# A nanobody against a plasmid stabilization protein, swap by swap

The starting design is a nanobody (VHH) that lays its three binding loops across a helical, acidic face of a plasmid stabilization protein from Pseudomonadota, with CDR3 reaching a neighbouring strand. All structures and binding outcomes here are computed predictions, and none comes from an assay.

Target sequence: MKLSYEFNPIAEIELEQAVEYYESLLPGKGQELLDVAEEAIDFICTHPEASECRRGNIRSKVLLPAHRWHYTIHYRIKGEMILILAFAHQKQQPYYWLSRQ

Starting binder sequence: EVQLVESGGGLVQPGGSLRLSCAASGRSFSFYAMGWFRQAPGKGRELVASISRNGGSTYYPDSVEGRFTISRDNAKRMVYLQMNSLRAEDTAVYYCAASLFFSETSSPLYWGQGTQVTVSS

Computed backbone of the complex, before any changes:
């Protein structure tokens, strides 16, 4: 069974900025990132508890393949819904998104 | 960043048709899924159509399926809503909206200012 999801607005802006950055480097690369992010979100919604649980009820899914994409999606499960808290570059300060709800 | 401007609203008789247009500014338009929402007086905004970024998938709620058609032209940065067989209950302000992904509960990233559609005999 696939859960529905909701983006924290800042998390969606983070993804938007990443897509724009990669597209500026090479036409089509932003589209590729967006496709990979969509696959990761689909996986999260289908298998919400498969990813590593970090702090309390917050879980993390690394984008694949990891040698190409250096992003992690941080989310939590609220009832039957996924709340996507961050689309975080792995060089960002750890847990900078922790206050997001 | 995307700015959205709707046009094409107006007064129409029941059974009539209208075509709404949404002009988007911004060179990244092709990465956004697009949607149309409507808001009747005293009610919340309701999704009435959405279209994937490449135009390959569309979604309609039962209340408008078969009567409304969303389309997009990425080269012209336009989104359209063809509304046929209009009913009094379709009276609302219609908003164009953009997000990277549409979900049931997430607010879209960008909204237009809205265009009024009034269906009245």
């Amino acid at each position: 069974m696939k859960l529905s999801y909701e983006f924290n607005p800042i998390a969606e802006i983070e993804l938007e900025q990443a897509v724009e950055y990669y597209e500026s480097l090479l036409p089509g690369k932003g589209q590729e990132l967006l496709d990979v992010a969509e696959e990761a979100i689909d996986f999260i919604c289908t298998h919400p508890e498969a990813s590593e649980c970090r702090r309390g009820n917050i879980r993390s899914k690394v984008l694949l393949p990891a040698h190409r994409w250096h992003y992690t999606i941080h989310y939590r499960i609220k009832g039957e819904m996924i709340l996507i808290l961050a689309f975080a570059h792995q060089k960002q300060q750890p847990y900078y998104w922790l206050s997001r709800q | 960043e995307v700015q959205l401007v709707e046009s094409g609203g107006g007064l129409v008789q029941p059974g009539g048709s209208l075509r709404l247009s949404c002009a988007a500014s911004g060179r990244s338009f092709s990465f956004y899924a697009m949607g149309w929402f409507r808001q009747a007086p005293g009610k919340g905004r309701e999704l009435v159509a959405s279209i994937s970024r490449n135009g390959g998938s569309t979604y309609y709620p039962d209340s408008v399926e078969g009567r409304f058609t969303i389309s997009r032209d990425n080269a012209k940065r336009m989104v359209y809503l063809q509304m046929n067989s209009l009913r009094a209950e379709d009276t609302a302000v219609y908003y164009c909206a953009a997000s990277l992904f549409f979900s049931e509960t997430s607010s879209p990233l960008y909204w237009g200012q809205g265009t009024q559609v009034t269906v009245s005999s």

Residues are numbered sequentially along each chain, without an antibody numbering scheme.

In CDR3, binder L100 and F101 cover a largely hydrophobic patch that includes target F7, L15, L34 and I41. In CDR2, binder R53 forms salt bridges with target D35 and E38. Binder Y32 in CDR1 and Y110 in CDR3 hydrogen-bond to target E16, while binder S103, T105 and S106 run along the target strand from Y5 to F7. Each step is compared with the baseline, the best design so far.

## Step 1: F to H at position 31, S to A at position 106, L to R at position 109

Assuming the binder acquires these three swaps, the complex is predicted to be less stable, and the baseline stays.

Binder H31 keeps most of the phenylalanine's contacts but leaves target Q31. Binder A106 has no hydroxyl to bond with the target F7 backbone, and binder L100 loses its backbone hydrogen bond to target E12. Binder R109 gains a salt bridge with target E16, which apparently cannot offset the losses.

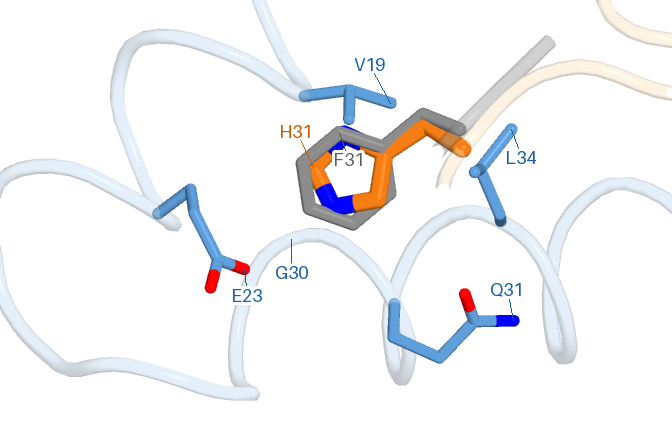
F to H at position 31 near target V19, E23, Q31 and L34, with the old side chain gray, the new one orange and target residues blue. Only one of the repeated predictions is pictured each time, with dashes for its possible hydrogen bonds; the discussion ignores those that don't recur across predictions.

## Step 2: R to L at position 53

Introducing R to L at position 53 is expected to lower binding sharply, so the swap is dropped.

The binder's long, positive arginine lies against target L34 and pairs with target D35 and E38. Leucine is shorter and uncharged, and only grazes target Q31 and L34. The missing salt bridges are the likely cost.

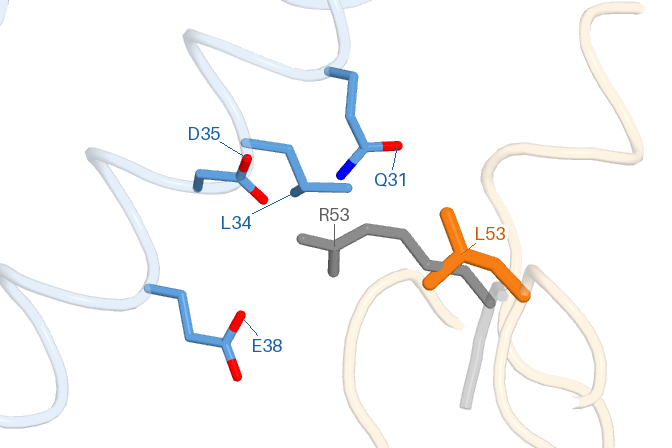
R to L at position 53, with target Q31, L34, D35 and E38.

## Step 3: F to N at position 102

Applied to the baseline, F to N at position 102 is roughly binding-neutral in the prediction and is not kept.

Binder F102 only brushes target Y5, so little is surrendered when asparagine makes no lasting contact. The hydrogen bond from binder S99 to target E12 also disappears, at no evident cost.

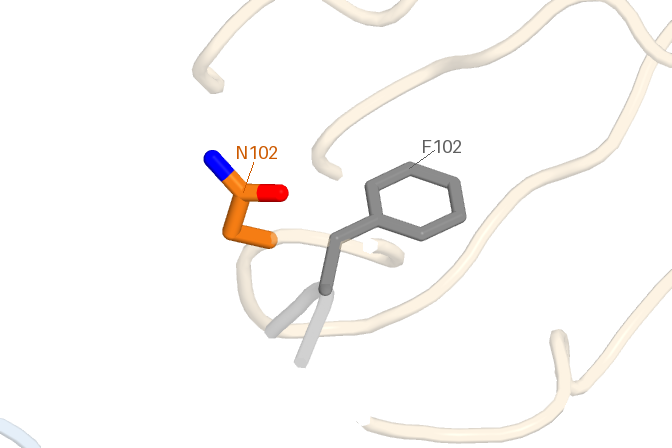
F to N at position 102, with no target residue near enough to draw.

## Step 4: S to D at position 99, Y to F at position 110

With both swaps in the binder, the modelled complex is much less stable, and neither is kept.

Binder D99 replaces a hydrogen bond to target E12 with a negative charge beside that glutamate. Binder F110 lacks the hydroxyl that bonded to target E16 and loses its hold there. Binder S106 also releases the target F7 backbone. Repulsion and lost bonds are both plausible causes, and this step cannot separate them.

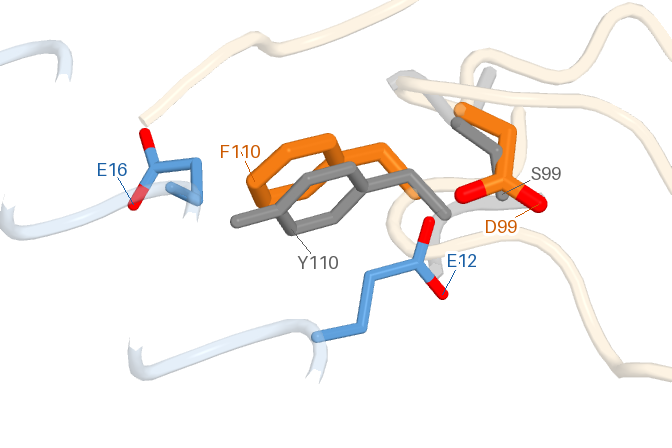
S to D at position 99 and Y to F at position 110, with target E12 and E16.

## Step 5: F to I at position 31, A to S at position 33, T to S at position 105

Introducing these three swaps raises predicted binding, and the design becomes the baseline.

Binder I31 is smaller than phenylalanine and retains only target V19, while position 33 stays off the interface. Binder S105 trades the threonine's contacts with target E6 and M81 for a hydrogen bond to the target Y5 backbone. Binder Y32 and the backbone of framework residue E1 gain hydrogen bonds to target E20. These polar contacts may explain the gain, but no single swap can take the credit.

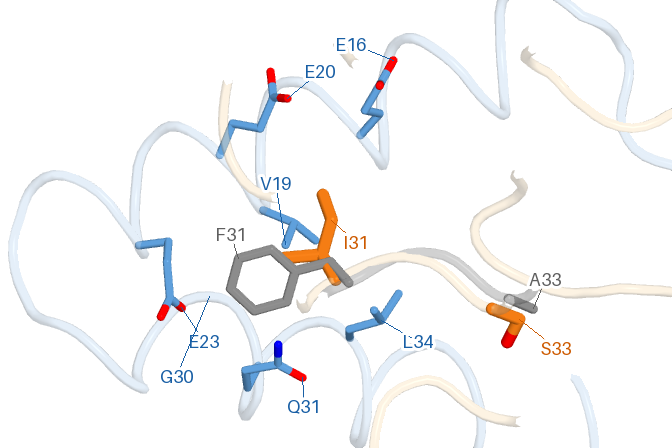
F to I at position 31 and A to S at position 33, with target residues including V19, E20, Q31 and L34.

## Step 6: R to L at position 53

Applied to the new baseline, R to L at position 53 strongly disfavors predicted binding and is discarded.

The binder settles differently, with L53 against target Q31 and L34, and binder S28 and I31 gaining contacts with target E20. However, the salt bridges to target D35 and E38 vanish, as do the bonds from binder S30 to target Q31. The new contacts seem a poor substitute for charge pairing.

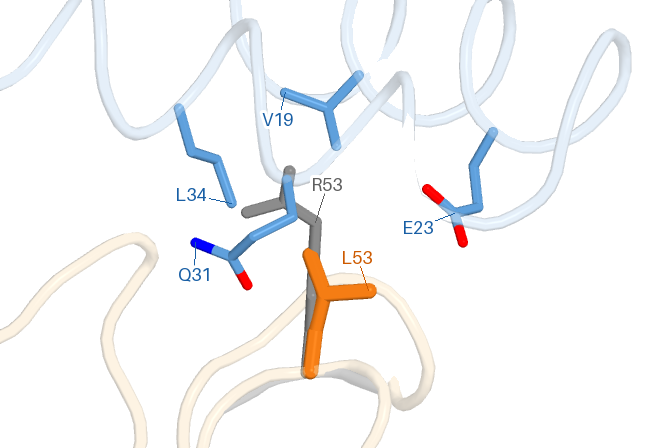
R to L at position 53, with the old binder overlaid on the new pose near target V19, E23, Q31 and L34.

## Step 7: E to S at position 104, S to P at position 107

Assuming the binder acquires this pair, the complex is predicted to be more stable, and both swaps enter the baseline.

Binder E104 only skims target S4, whereas the smaller serine nestles against target Y5 and F7. Binder S105 adds a backbone-to-backbone hydrogen bond with target Y5, and the bond from binder S103 moves from that residue's backbone to its side chain. Binder P107, like the serine before it, hardly reaches target E12, but proline may stiffen the loop. A closer fit to the strand plausibly outweighs the lost backbone bond from binder L100 to target E12.

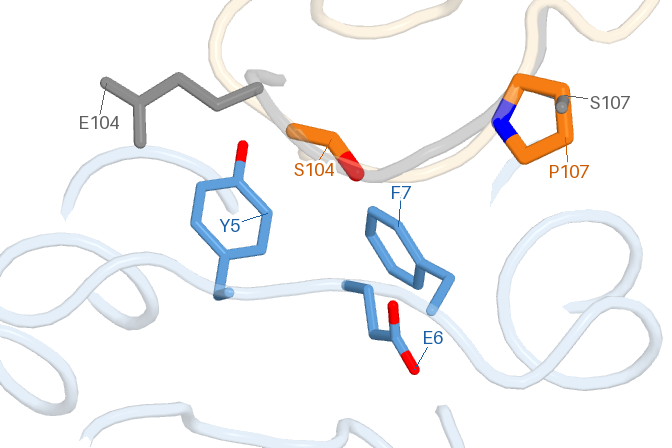
E to S at position 104 and S to P at position 107, with the old binder overlaid on the new pose beside target Y5, E6 and F7.

## Step 8: R to K at position 53, L to G at position 109

Introducing these two swaps is expected to lower binding greatly, so the baseline stands.

Binder K53 keeps the salt bridge to target D35 but loses the one to E38, along with the hydrogen bond to target Q31. Arginine's broad guanidinium group can span several partners more readily than lysine's amine. Binder G109 also gives up the leucine's contact with target E12, so lysine may not be solely responsible.

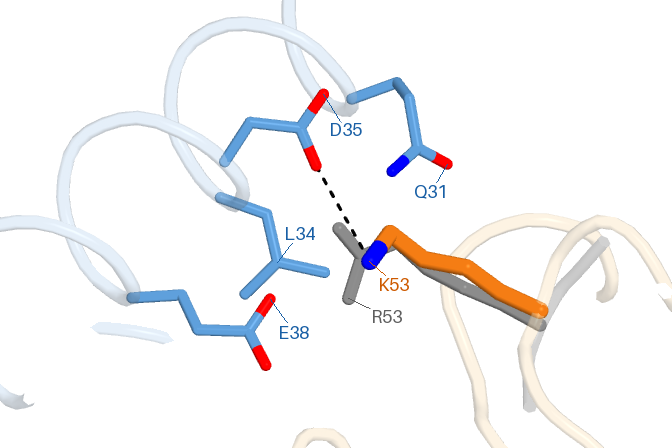
R to K at position 53, with target Q31, L34, D35 and E38.

## Step 9: F to L at position 102

Applied to the baseline, F to L at position 102 favors predicted binding and is carried forward.

Neither side chain holds a contact with the target, so the result has no direct explanation. Elsewhere, binder S103 settles against target Y5, the binder S104 backbone bonds to that tyrosine, and binder R27 meets target E20, while binder S99 releases target E12. An indirect effect on loop shape is possible.

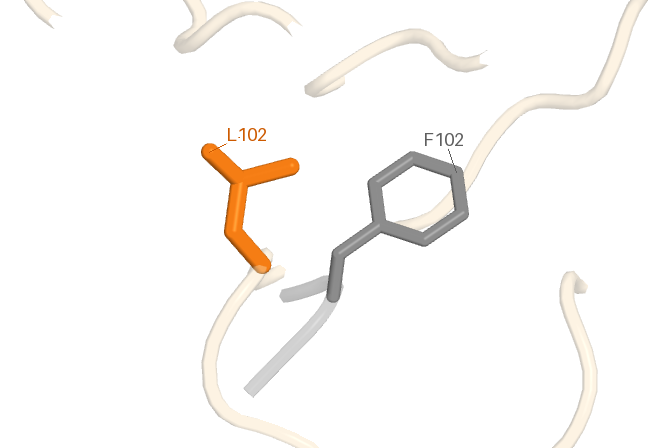
F to L at position 102, with no target residue within drawing range.

## Step 10: S to N at position 28

If the binder acquires S to N at position 28, the modelled complex is about as stable as before, and the baseline is unchanged.

The binder's asparagine reaches target E23, which serine did not, but binder R27 leaves target E20. One peripheral contact appears to replace another.

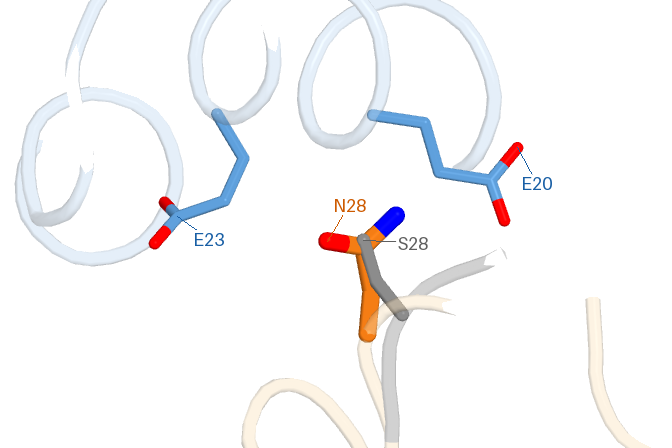
S to N at position 28, with target E20 and E23.

## Step 11: R to N at position 27, S to W at position 104, S to N at position 106

Introducing these three swaps lowers predicted binding, and none is kept.

Binder N27 adds a hydrogen bond to target E16, and binder N106 bonds to the backbone of both target Y5 and F7. Bulky binder W104, however, loses the serine's hold on target Y5. CDR1 gains contacts with target E20 and E23, while binder E1 releases target E16 and E20. The added bonds apparently fail to repay the lost ones.

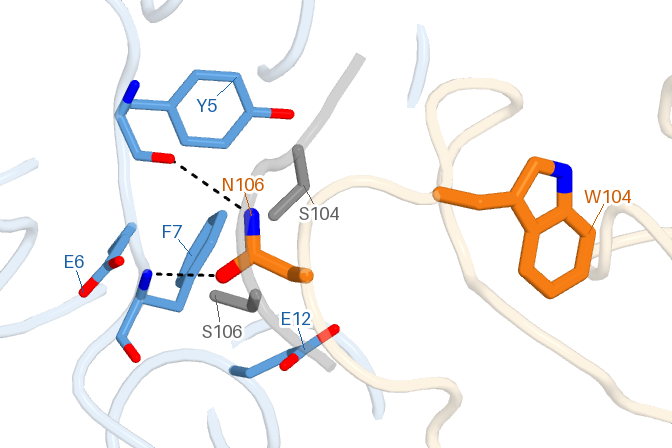
S to N at position 106 and S to W at position 104, with target Y5, E6, F7 and E12.

## Step 12: R to F at position 27, S to H at position 103, L to V at position 109

Applied together, these swaps strongly disfavor binding in the prediction, and the baseline holds.

Binder V109 preserves the contact with target E12, but binder F27 scarcely meets target E20. Binder H103 loses the serine's hydrogen bond and close fit to target Y5, and binder E1 again releases target E16 and E20. A looser grip on the strand may contribute, though no swap is isolated.

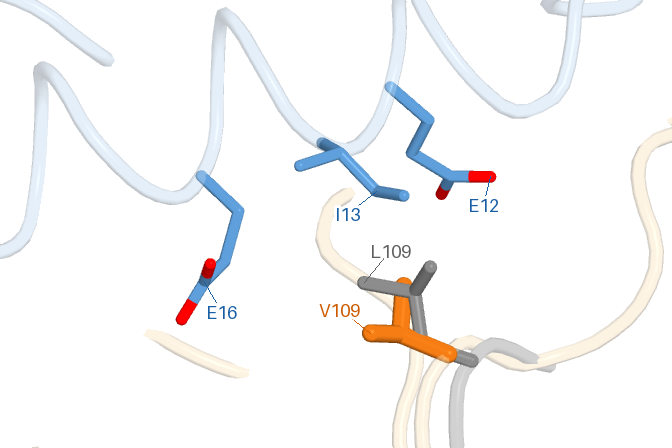
L to V at position 109, with target E12, I13 and E16.

## Step 13: S to L at position 30

Assuming the binder acquires S to L at position 30, predicted stability is essentially unchanged, and the swap is set aside.

Binder S30 bonds to target Q31 through both backbone and side chain. Leucine loses those bonds, and binder R53 also releases target Q31. Such bonds may be worth little at the edge of the interface, where water can replace them.

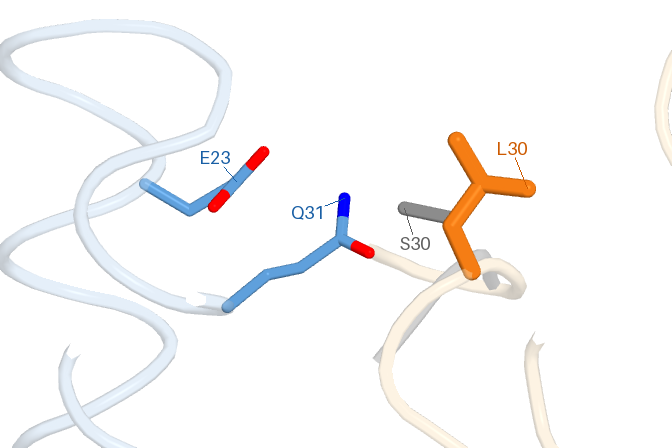
S to L at position 30, with target E23 and Q31.

## Step 14: S to L at position 104, S to Q at position 105

Introducing this pair is expected to lower binding steeply, so both serines stay.

Binder L104 comes away from target Y5, and binder Q105 rests against target S4 instead of bonding to the Y5 backbone. Binder S103 loses its bond to target Y5 too. The larger side chains probably keep the loop from lying close to the strand.

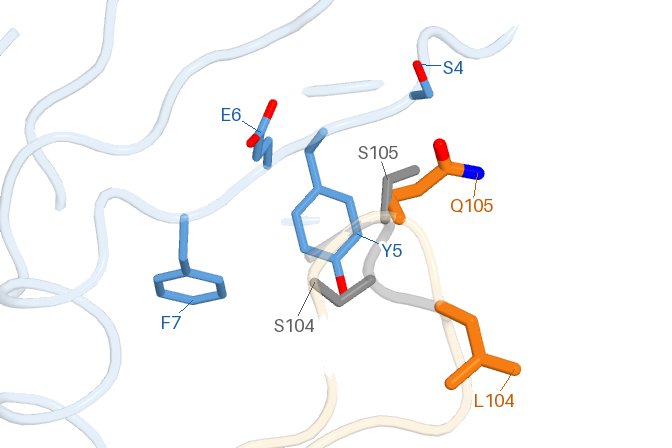
S to Q at position 105 and S to L at position 104, with target S4, Y5, E6 and F7.

## Step 15: F to S at position 101, S to T at position 104

Applied to the baseline, these swaps heavily disfavor predicted binding and are dropped.

The ring of binder F101 sits among target F7, L15, L34, E38 and I41. Serine reaches only target Y5, presumably leaving that patch unfilled. Binder T104 loses its contact with target Y5 as well, and binder S105 its backbone pairing, so the damage may have more than one source.

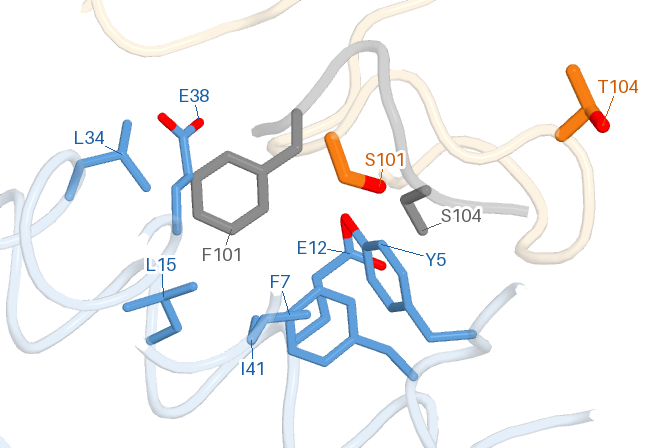
F to S at position 101 and S to T at position 104, with target residues including Y5, F7, L15, L34 and I41.

## Step 16: L to N at position 100, S to P at position 104

With both swaps in the binder, the complex is predicted to be far less stable, and the baseline remains.

Polar binder N100 stays against target E16 and L34 but loses hydrophobic L15. Binder P104, which has no backbone NH to donate, leaves target Y5, and binder S103 loses its bond there. Both the hydrophobic centre and the strand contact appear to suffer.

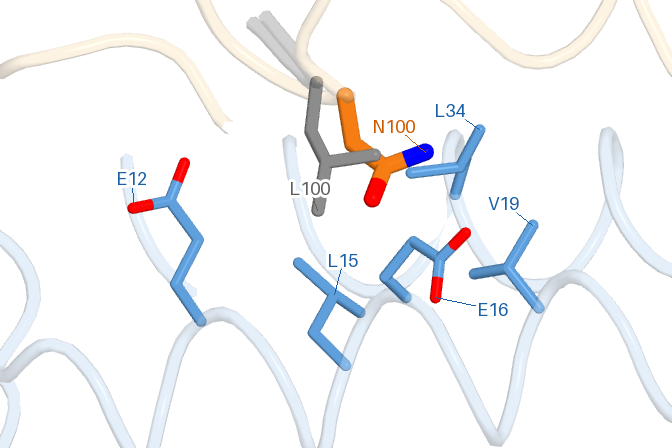
L to N at position 100, with target E12, L15, E16, V19 and L34.

## Step 17: R to E at position 27

Introducing R to E at position 27 leaves predicted binding largely intact, and the swap is not adopted.

Binder R27 rests against target E20 without a salt bridge, and glutamate only brushes it. Tolerance of a charge reversal suggests that this position contributes little.

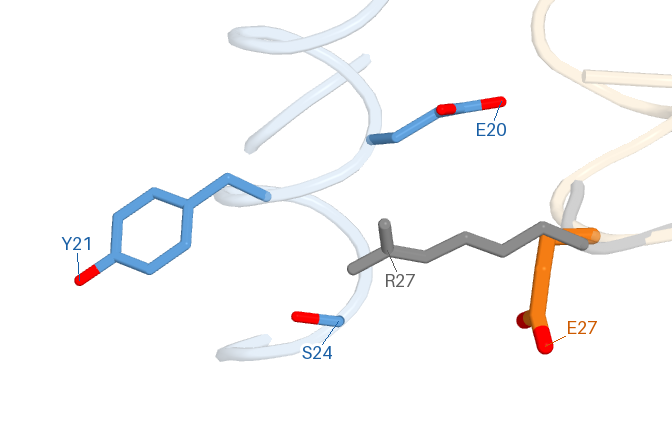
R to E at position 27, with target E20, Y21 and S24.

## Step 18: F to H at position 101, S to G at position 105, L to Y at position 109

Applied to the baseline, these three swaps strongly disfavor predicted binding and are not kept.

Binder H101 retains target F7 and bonds to Y5, but abandons target L15, L34, E38 and I41. Binder G105 loses the serine's bonds to target Y5, and binder S103 and S104 lose theirs. Binder Y109 spreads over target E12, I13 and E16, apparently without compensating. As with serine, a more polar residue at position 101 seems ill suited to the patch.

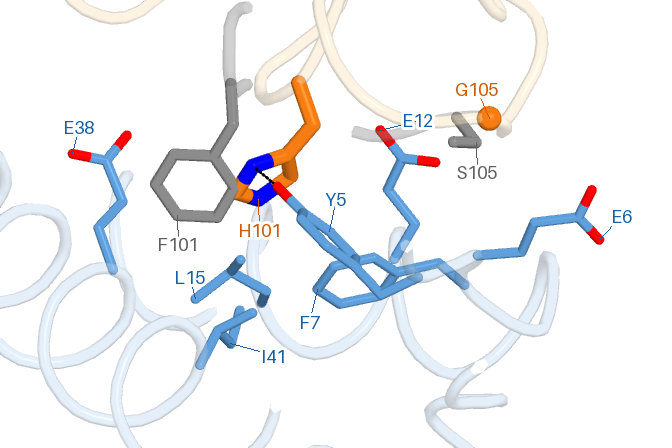
F to H at position 101 and S to G at position 105, with target residues including Y5, F7, L15, E38 and I41.

## The final design

The best design comes from step 9 and carries the swaps of steps 5, 7 and 9, giving binder I31, S33, L102, S104, S105 and P107. Its interface is modelled with confidence, and its predicted binding is far better than that of the start.

Final binder sequence: EVQLVESGGGLVQPGGSLRLSCAASGRSFSIYSMGWFRQAPGKGRELVASISRNGGSTYYPDSVEGRFTISRDNAKRMVYLQMNSLRAEDTAVYYCAASLFLSSSSPPLYWGQGTQVTVSS

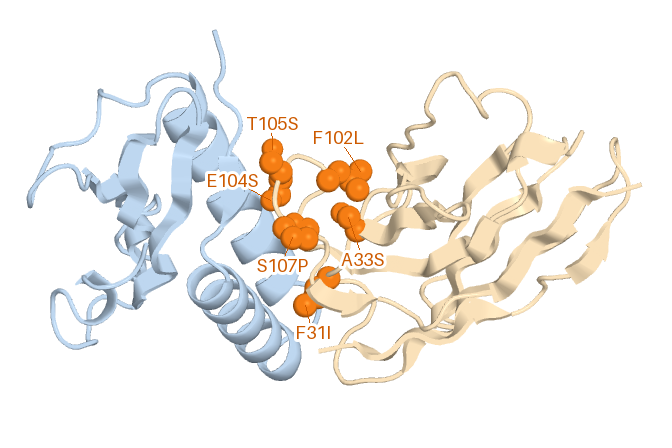
The final complex, with the target pale blue, the binder pale orange and the side chains that differ from the start as orange spheres.

## What this target wants from a binder

The predictions favor a hydrophobic centre with polar anchors around it. Binder L100 and F101 cover the patch around target F7, L15, L34 and I41, and binder R53 pairs with target D35 and E38. The arginine has the clearest support, because it is replaced on its own in two backgrounds.

They also favor serines at binder positions 103 to 106, small enough to hug the target strand from Y5 to F7 and hydrogen-bond to it. Tyrosines at binder positions 32 and 110 offer hydroxyls to target E16, with Y32 also reaching E20. Binder positions 27, 28 and 30 tolerate the single swaps tried, and leucine is preferred at position 102 despite making no direct contact.

The predictions argue against removing the charge at binder position 53. On the weaker evidence of combined swaps, they also argue against polar residues at binder positions 100 and 101, larger side chains at positions 103 to 105, and an acid at position 99 beside target E12.